The starting design is a 112-residue nanobody directed at a stress-response A/B barrel domain-containing protein from Micrococcales. It sits against a mostly helical face of the target, using CDR2, CDR3 and several framework residues.

Target sequence: MAVFRFVPEFTSEQREHWMRLLRRLPEQIPELRGLSVGTDVLGGPASHEMAIVADFDDLEGLDAYNRHPAHQEVLRISGPVKASLATVDFEIPGES

Starting nanobody: EVQLVESGGGLVQAGGSLRLSCVASGITGEEFNGAWYRQPPGNERDWVATIFGGLINYADSVKGRFTVSRDNAKNTLYLQMNSLEPEDTATYYCWDLDRAIWGQGTLVTVSS

Computed backbone of the complex, before any changes:
Amino acid sequence: MAVFRFVPEFTSEQREHWMRLLRRLPEQIPELRGLSVGTDVLGGPASHEMAIVADFDDLEGLDAYNRHPAHQEVLRISGPVKASLATVDFEIPGES
Amino acid sequence: EVQLVESGGGLVQAGGSLRLSCVASGITGEEFNGAWYRQPPGNERDWVATIFGGLINYADSVKGRFTVSRDNAKNTLYLQMNSLEPEDTATYYCWDLDRAIWGQGTLVTVSS
Repeated sequence: MAVFRFVPEFTSEQREHWMRLLRRLPEQIPELRGLSVGTDVLGGPASHEMAIVADFDDLEGLDAYNRHPAHQEVLRISGPVKASLATVDFEIPGES
Repeated sequence: EVQLVESGGGLVQAGGSLRLSCVASGITGEEFNGAWYRQPPGNERDWVATIFGGLINYADSVKGRFTVSRDNAKNTLYLQMNSLEPEDTATYYCWDLDRAIWGQGTLVTVSS
């Protein structure tokens, strides 16, 4: 799971194109079992601007995703234009 | 259907320059969003540069020496490599961001 804030120079058009690249990752990365991408709807003082939730069968699948060129390029685009990033990686009980 | 072909590699002495090209077939009237990677002999593929819309990023090891550009009318990405060092020796690959495809690679050898 990741949450983002961006600098103003990352335009709405560029952000929407970047989100389209994200949404296509499950087609390119077999280990990526699910992906949810969304823009914040509340805009509170603690809110970030968007979130990504990615699902995997195991840590080996997470590692394959982290190393995949398609995922790395998404990060390389967002890296210079992110103002804030926070992540949480957790296991869902009863599954492996 | 879309294919990427890199060219412009070769043997060059340290301090020299090369310009690589990556031509994408099957793209019409679209902005070419892409990246350059390189694979040194016996090593993994490393990121070099990315161009996405008006955003251009470089790896620290090439910043100031390499320049990415594109010509959308020709469906081509360029990598201008200046002040080449022996450590720049690698097979250079082009990556299409929107289609998630690799080119075949072009070998660059920098001799001391």

Residues are numbered sequentially along each chain, not by an antibody convention. All structures and effects described here are a model's predictions, plausible but untested by experiment.

In CDR2, the nanobody's Phe52 lies against target His17, Trp18, Leu21 and Ile77. Its Leu55 touches the target's loop residues Phe10 and Val81, and its Asn57 hydrogen bonds to the backbone of target Arg76. Target Glu73 takes hydrogen bonds from the binder's Tyr37 and Thr50 and is flanked by Trp95 and Leu97 of CDR3. Every substitution below is in the nanobody, and each mutant is compared with the template, the best design so far.

Swapping in Gly53 to Leu and Leu55 to Gln, both in CDR2, is predicted to make the nanobody a stronger binder. Gly53 has no lasting contact, whereas leucine covers target Glu13, Gln14 and His17. Gln55 leaves target Phe10 and Val81 to rest on Ile77 and hydrogen bond to its backbone. Either the added burial or the new bond could account for the gain. This mutant becomes the template.

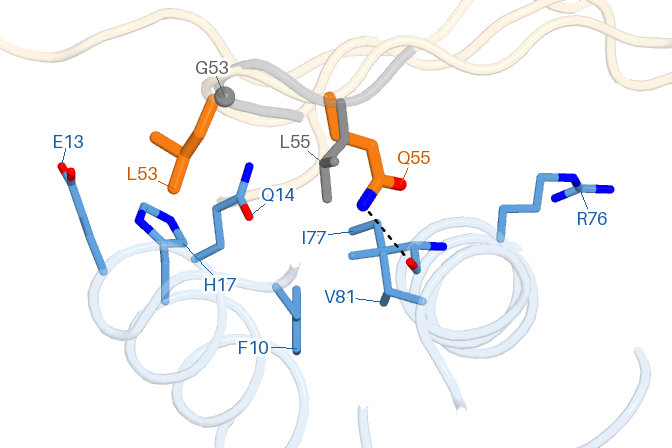
Gly53 to Leu and Leu55 to Gln near target Glu13, Gln14, His17 and Ile77, with old side chains gray, new ones orange and target residues blue. Only one of the repeated predictions is pictured each time, with dashes for its possible hydrogen bonds; some don't hold up in repeat predictions, and the text doesn't count them.

As a result of Leu53 to Ala and Trp95 to Leu, much of the predicted affinity is lost, and the model finds no reliable placement. Both side chains shrink, probably uncovering the target helix around Gln14 and the patch of Pro69, Ala70 and Glu73 that Trp95 covers. The template stays.

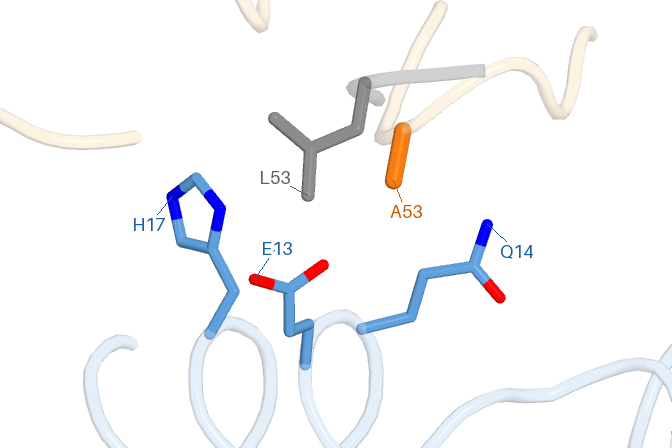
Leu53 to Ala beside target Glu13, Gln14 and His17.

Honestly, the Leu97 to Phe mutant looks like a large step backward in the model, with no convincing complex. In the template this CDR3 leucine leans on target Glu73. Both side chains are hydrophobic, so the trouble is probably shape: a rigid ring may not fit here.

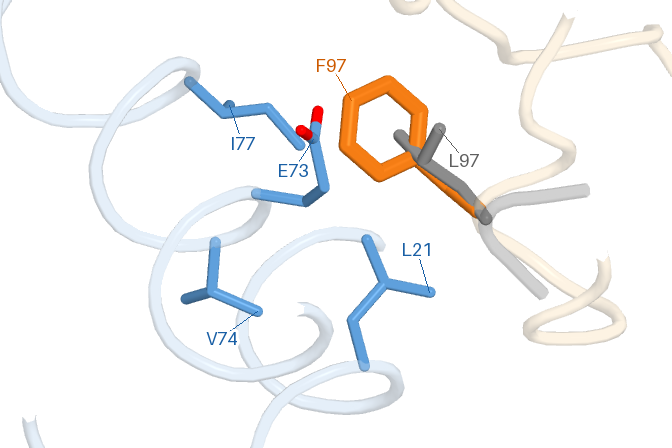
Leu97 to Phe among target Leu21, Glu73, Val74 and Ile77.

The predicted effect of Leu53 to Trp with Leu97 to Pro is a reduction in binding. Trp53 still covers target Glu13 and Gln14 and hydrogen bonds to His17, while Pro97 touches Leu21 instead of Glu73. Elsewhere, the binder's Phe52 trades target Leu21 for Phe10, and Asn57 loses its backbone bond, suggesting a less favorable seating. Neither substitution is kept.

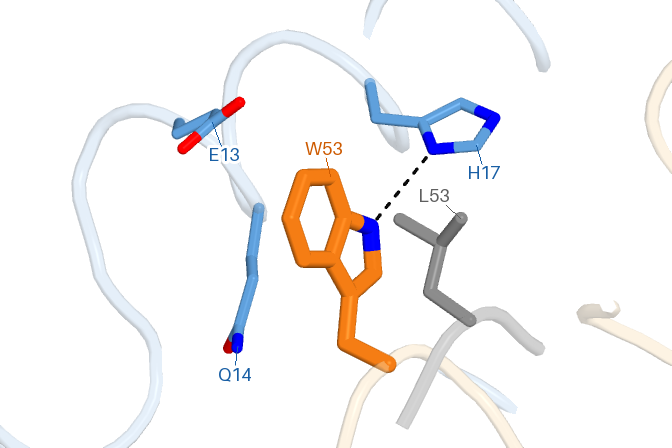
Leu53 to Trp beside target Glu13, Gln14 and His17.

Engineered into the template, Asn33 to Trp, Ala35 to Val and Asp98 to Gln are expected to loosen binding. The two larger CDR1 residues turn glancing contacts into packing, Trp33 on target His17 and Val35 on Glu73. However, Gln98 lacks the aspartate's hydrogen bond to His17, and the binder's Thr50 stops packing on Glu73. These losses may outweigh the added bulk.

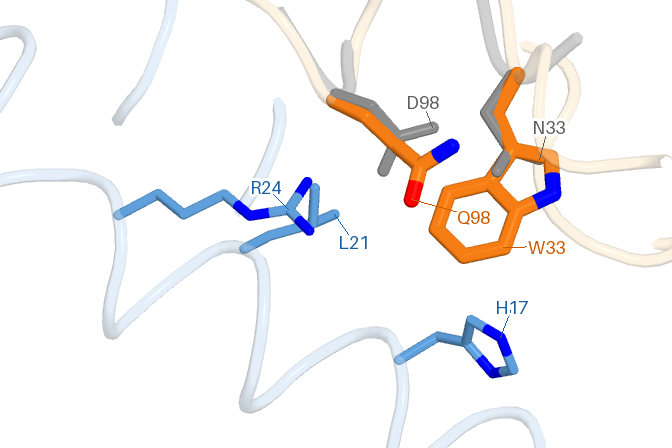
Asn33 to Trp and Asp98 to Gln near target His17, Leu21 and Arg24.

Phe52 to Gly with Asp98 to Asn is predicted to weaken binding severely, leaving no dependable pose. Glycine removes the ring from the target's hydrophobic patch at Trp18, Leu21 and Ile77, and asparagine removes a negative charge near His17 and Arg24. The missing ring is the likelier cause, though the pair cannot show that.

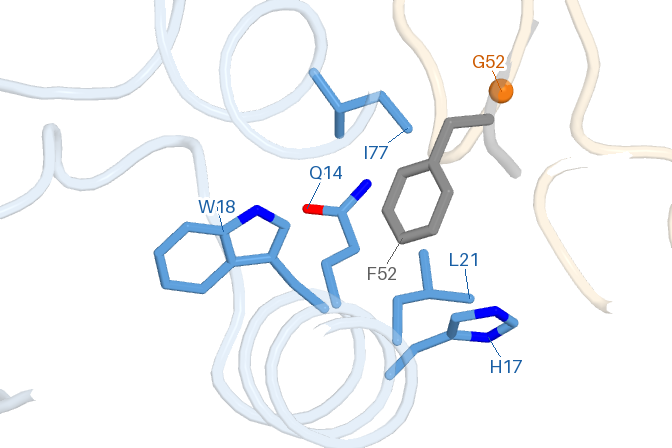
Phe52 to Gly facing target His17, Trp18, Leu21 and Ile77.

Swapping in Phe52 to Leu, Gln55 to Leu and Leu97 to Tyr is expected to leave a much weaker binder, one the model cannot place confidently. Position 52 loses its aromatic face, position 55 can no longer donate a side-chain bond to target Ile77, and position 97 again carries a ring. Any of these could contribute.

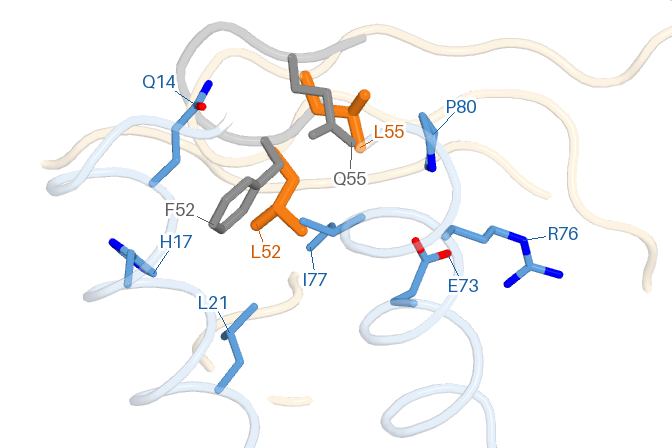
Phe52 to Leu and Gln55 to Leu, laid onto the template's pose, near target His17, Leu21 and Ile77.

With Phe52 to Leu and Leu97 to Met, predicted affinity falls steeply, and the pose is again uncertain. Both changes preserve hydrophobicity, so a greasy side chain is apparently not enough. Leucine may fill the space by target Trp18 poorly, or methionine may sit badly on Glu73.

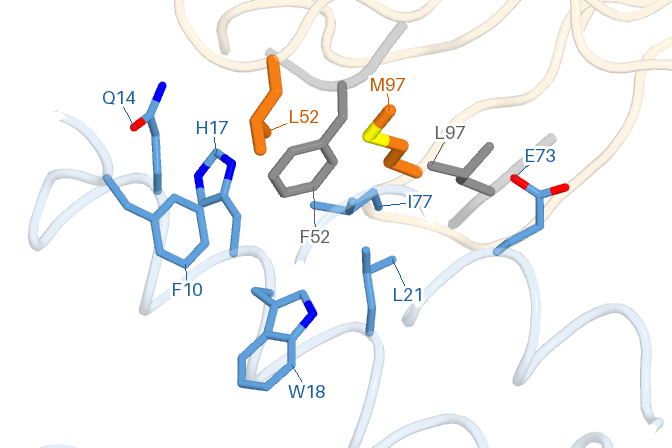
Phe52 to Leu and Leu97 to Met near target Trp18, Leu21, Glu73 and Ile77.

The mutant carrying Leu53 to Ala and Leu97 to Trp looks far worse in the model and has no trustworthy pose. Alanine offers little cover for target Gln14 and His17. Still, the starting design docks with only glycine there, so crowding by tryptophan near Glu73 seems the stronger suspect.

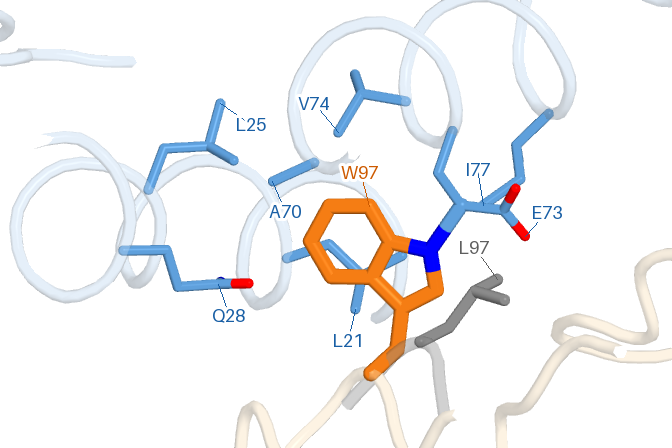
Leu97 to Trp among target Leu21, Gln28, Ala70 and Glu73.

Judged against the template, the computed effect of Gln55 to Phe is weaker binding. The ring reaches target Phe10, Gln14 and Val81 but cannot keep the hydrogen bond to the Ile77 backbone. The binder's Phe52 and Leu53 also slip off Gln14 and Glu13, respectively. Hydrophobic contact alone seems a poor exchange for that bond, and glutamine stays.

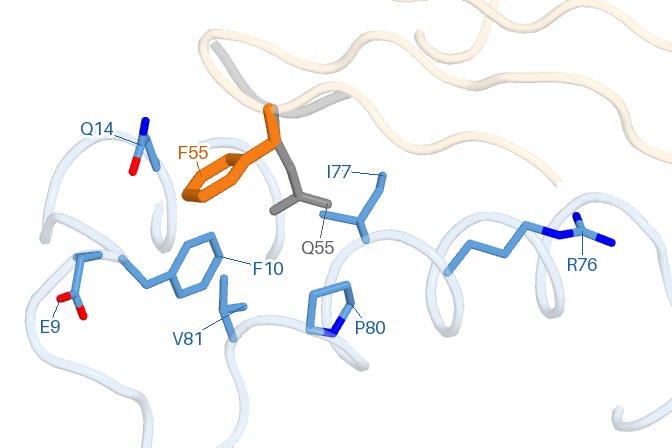
Gln55 to Phe near target Phe10, Gln14, Ile77 and Val81.

Built into the template, Asn57 to Ser is predicted to loosen binding. Asparagine hydrogen bonds to the backbone of target Arg76, whereas serine only grazes that residue, presumably because it is too short. The binder's Trp95 and Trp102 also lose touch with target Pro69.

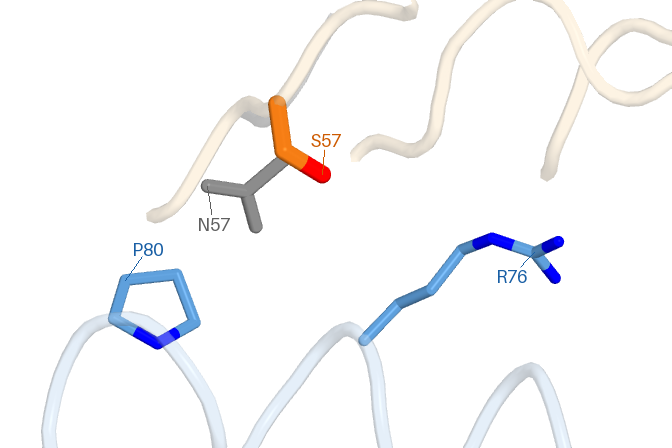
Asn57 to Ser beside target Arg76 and Pro80.

Phe52 to Ile is predicted to weaken binding drastically, with no credible complex. This mutant isolates position 52. Isoleucine is hydrophobic but branches close to the backbone, and it probably cannot span target His17, Trp18, Leu21 and Ile77 as the flat ring does.

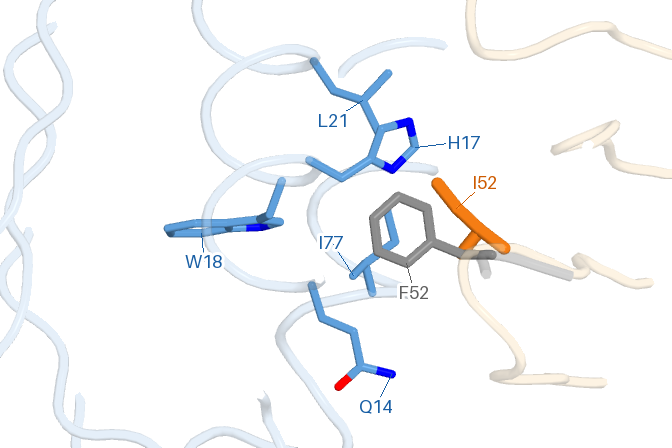
Phe52 to Ile facing target His17, Trp18, Leu21 and Ile77.

Introducing Ala35 to Thr, Leu53 to Ile and Gly54 to Phe is expected to give a weaker binder. Thr35 gains a hydrogen bond to target Glu73, but the binder's Thr50 loses its own, so one donor may simply displace another. Ile53 keeps target Gln14 and His17 but misses Glu13, and Phe54, for all its size, only brushes Gln14. The template is unchanged.

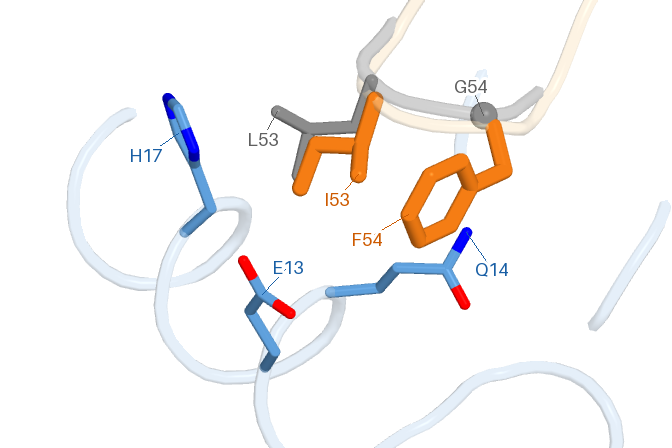
Leu53 to Ile and Gly54 to Phe near target Glu13, Gln14 and His17.

As a result of Phe52 to Tyr, Leu53 to Lys and Gly54 to Phe, predicted affinity drops sharply, and no placement is convincing. Tyrosine may push a hydroxyl into the hydrophobic patch by target Trp18, lysine puts a charge where leucine packs, and losing glycine may strain the CDR2 turn. Their effects cannot be separated.

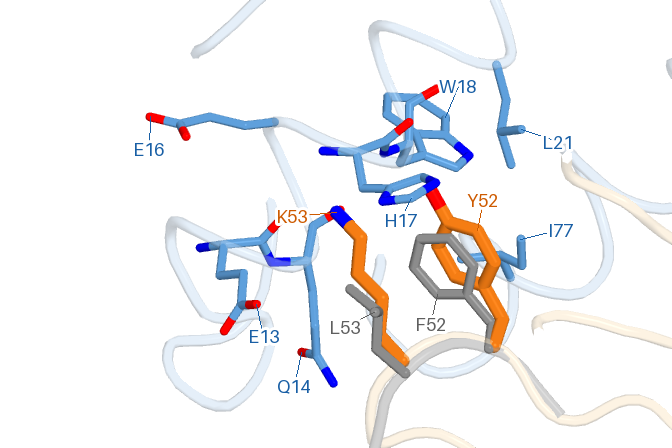
Phe52 to Tyr and Leu53 to Lys, laid onto the template's pose, near target Glu13, His17 and Trp18.

Honestly, Gln55 to Val looks like a major setback in the model, which cannot settle on a pose. Valine is short and has no side-chain donor for the backbone of target Ile77. Since the starting design docks with leucine here, the lost bond alone hardly explains so large a fall.

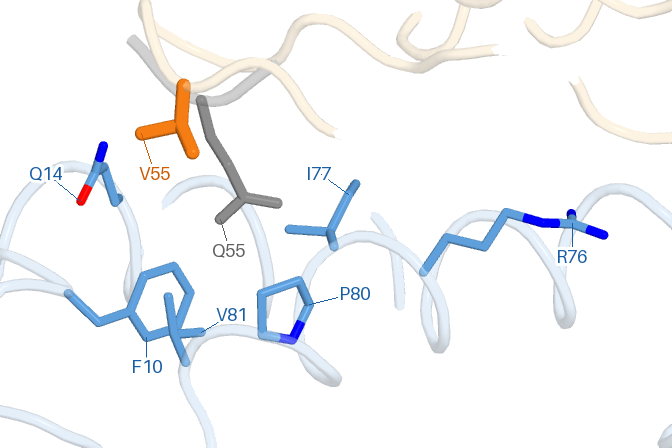
Gln55 to Val near target Phe10, Ile77 and Val81.

The predicted effect of Gln55 to Arg on binding is an improvement. Arginine leaves target Ile77, lies along Phe10, Gln14 and Val81, and hydrogen bonds to the backbone of Glu9. Phenylalanine touches the same surface without that bond, so the advantage probably comes from combining reach with a donor tip. Although the binder's Trp95 slips off target Pro69, this mutant becomes the template.

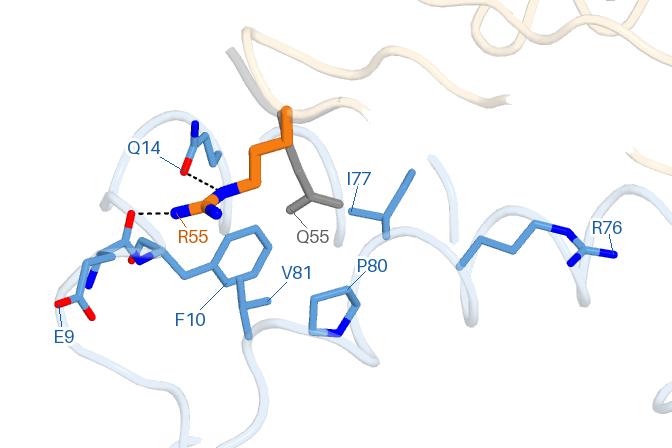
Gln55 to Arg near target Glu9, Phe10, Gln14 and Val81.

Engineered into this template, Thr28 to Gly is expected to preserve binding at about the same level. Neither side of this CDR1 exchange makes lasting contact with the target, which fits a neutral result. The template keeps its threonine.

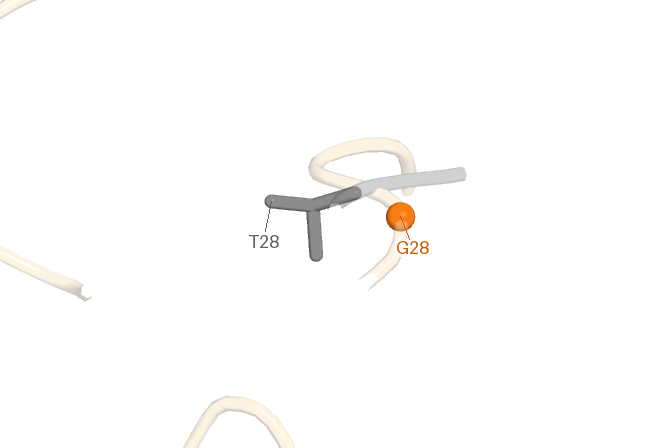
Thr28 to Gly, with no target residue close enough to be drawn.

Together, Thr28 to Gly, Glu31 to Ile and Asn57 to Tyr are predicted to strengthen binding. The two CDR1 positions have no steady target contact before or after. Tyr57 replaces asparagine's bond to the backbone of target Arg76 with one to that of Ile77, and spreads across Arg76, Ile77 and Pro80. The binder's Trp95 regains target Pro69, while Arg55 lets go of Phe10 and Val81. Tyrosine is the plausible source of the gain, but an indirect effect of the CDR1 changes is not excluded. All three are kept.

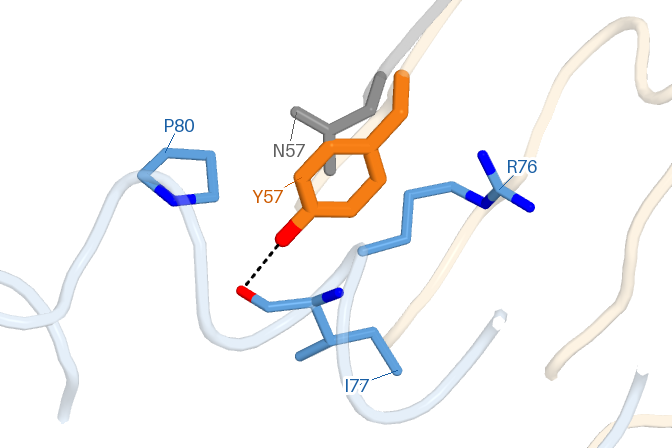
Asn57 to Tyr against target Arg76, Ile77 and Pro80.

This mutant is the best design overall, differing from the start by Thr28 to Gly, Glu31 to Ile, Gly53 to Leu, Leu55 to Arg and Asn57 to Tyr. It is predicted to bind far better than the starting nanobody, though confidence in the modelled interface is only moderate.

Final nanobody: EVQLVESGGGLVQAGGSLRLSCVASGIGGEIFNGAWYRQPPGNERDWVATIFLGRIYYADSVKGRFTVSRDNAKNTLYLQMNSLEPEDTATYYCWDLDRAIWGQGTLVTVSS

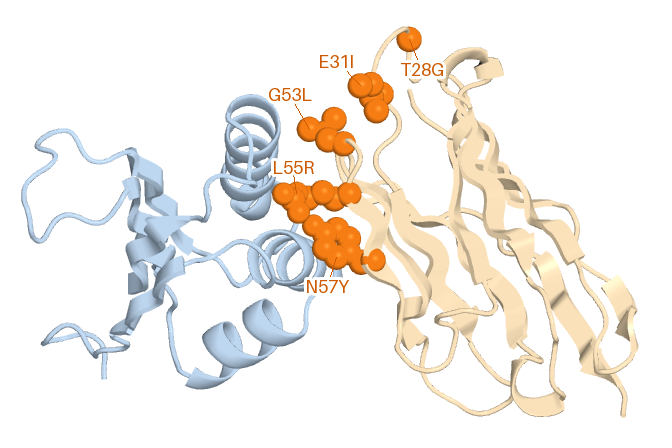
The whole final complex, with the target pale blue, the nanobody pale orange and side chains that differ from the start as orange spheres.

For this target, the predictions favor a hydrophobic center with hydrogen bonds around it. The center is the binder's Phe52, lying on target His17, Trp18, Leu21 and Ile77, with Leu53 covering the adjacent helix surface and Leu97 fitted against Leu21 and Glu73. Position 55 does best with a long donor, arginine, that reaches the target's Glu9 backbone. Position 57 appears to need enough length to bond to the backbone at target Arg76 or Ile77, and tyrosine adds packing. The best design also retains Tyr37 and Thr50 as donors to target Glu73, Trp95 over target Pro69 and Ala70, and Asp98 paired with target His17 and Arg24.

The predictions argue against replacing Phe52, putting a ring at 97, using a purely hydrophobic side chain at 55 or shortening 57. Extra bulk at 33, 35 and 54 appears only in combined mutants that fare worse, so it is a weaker warning: a new contact may help little if it displaces an existing one.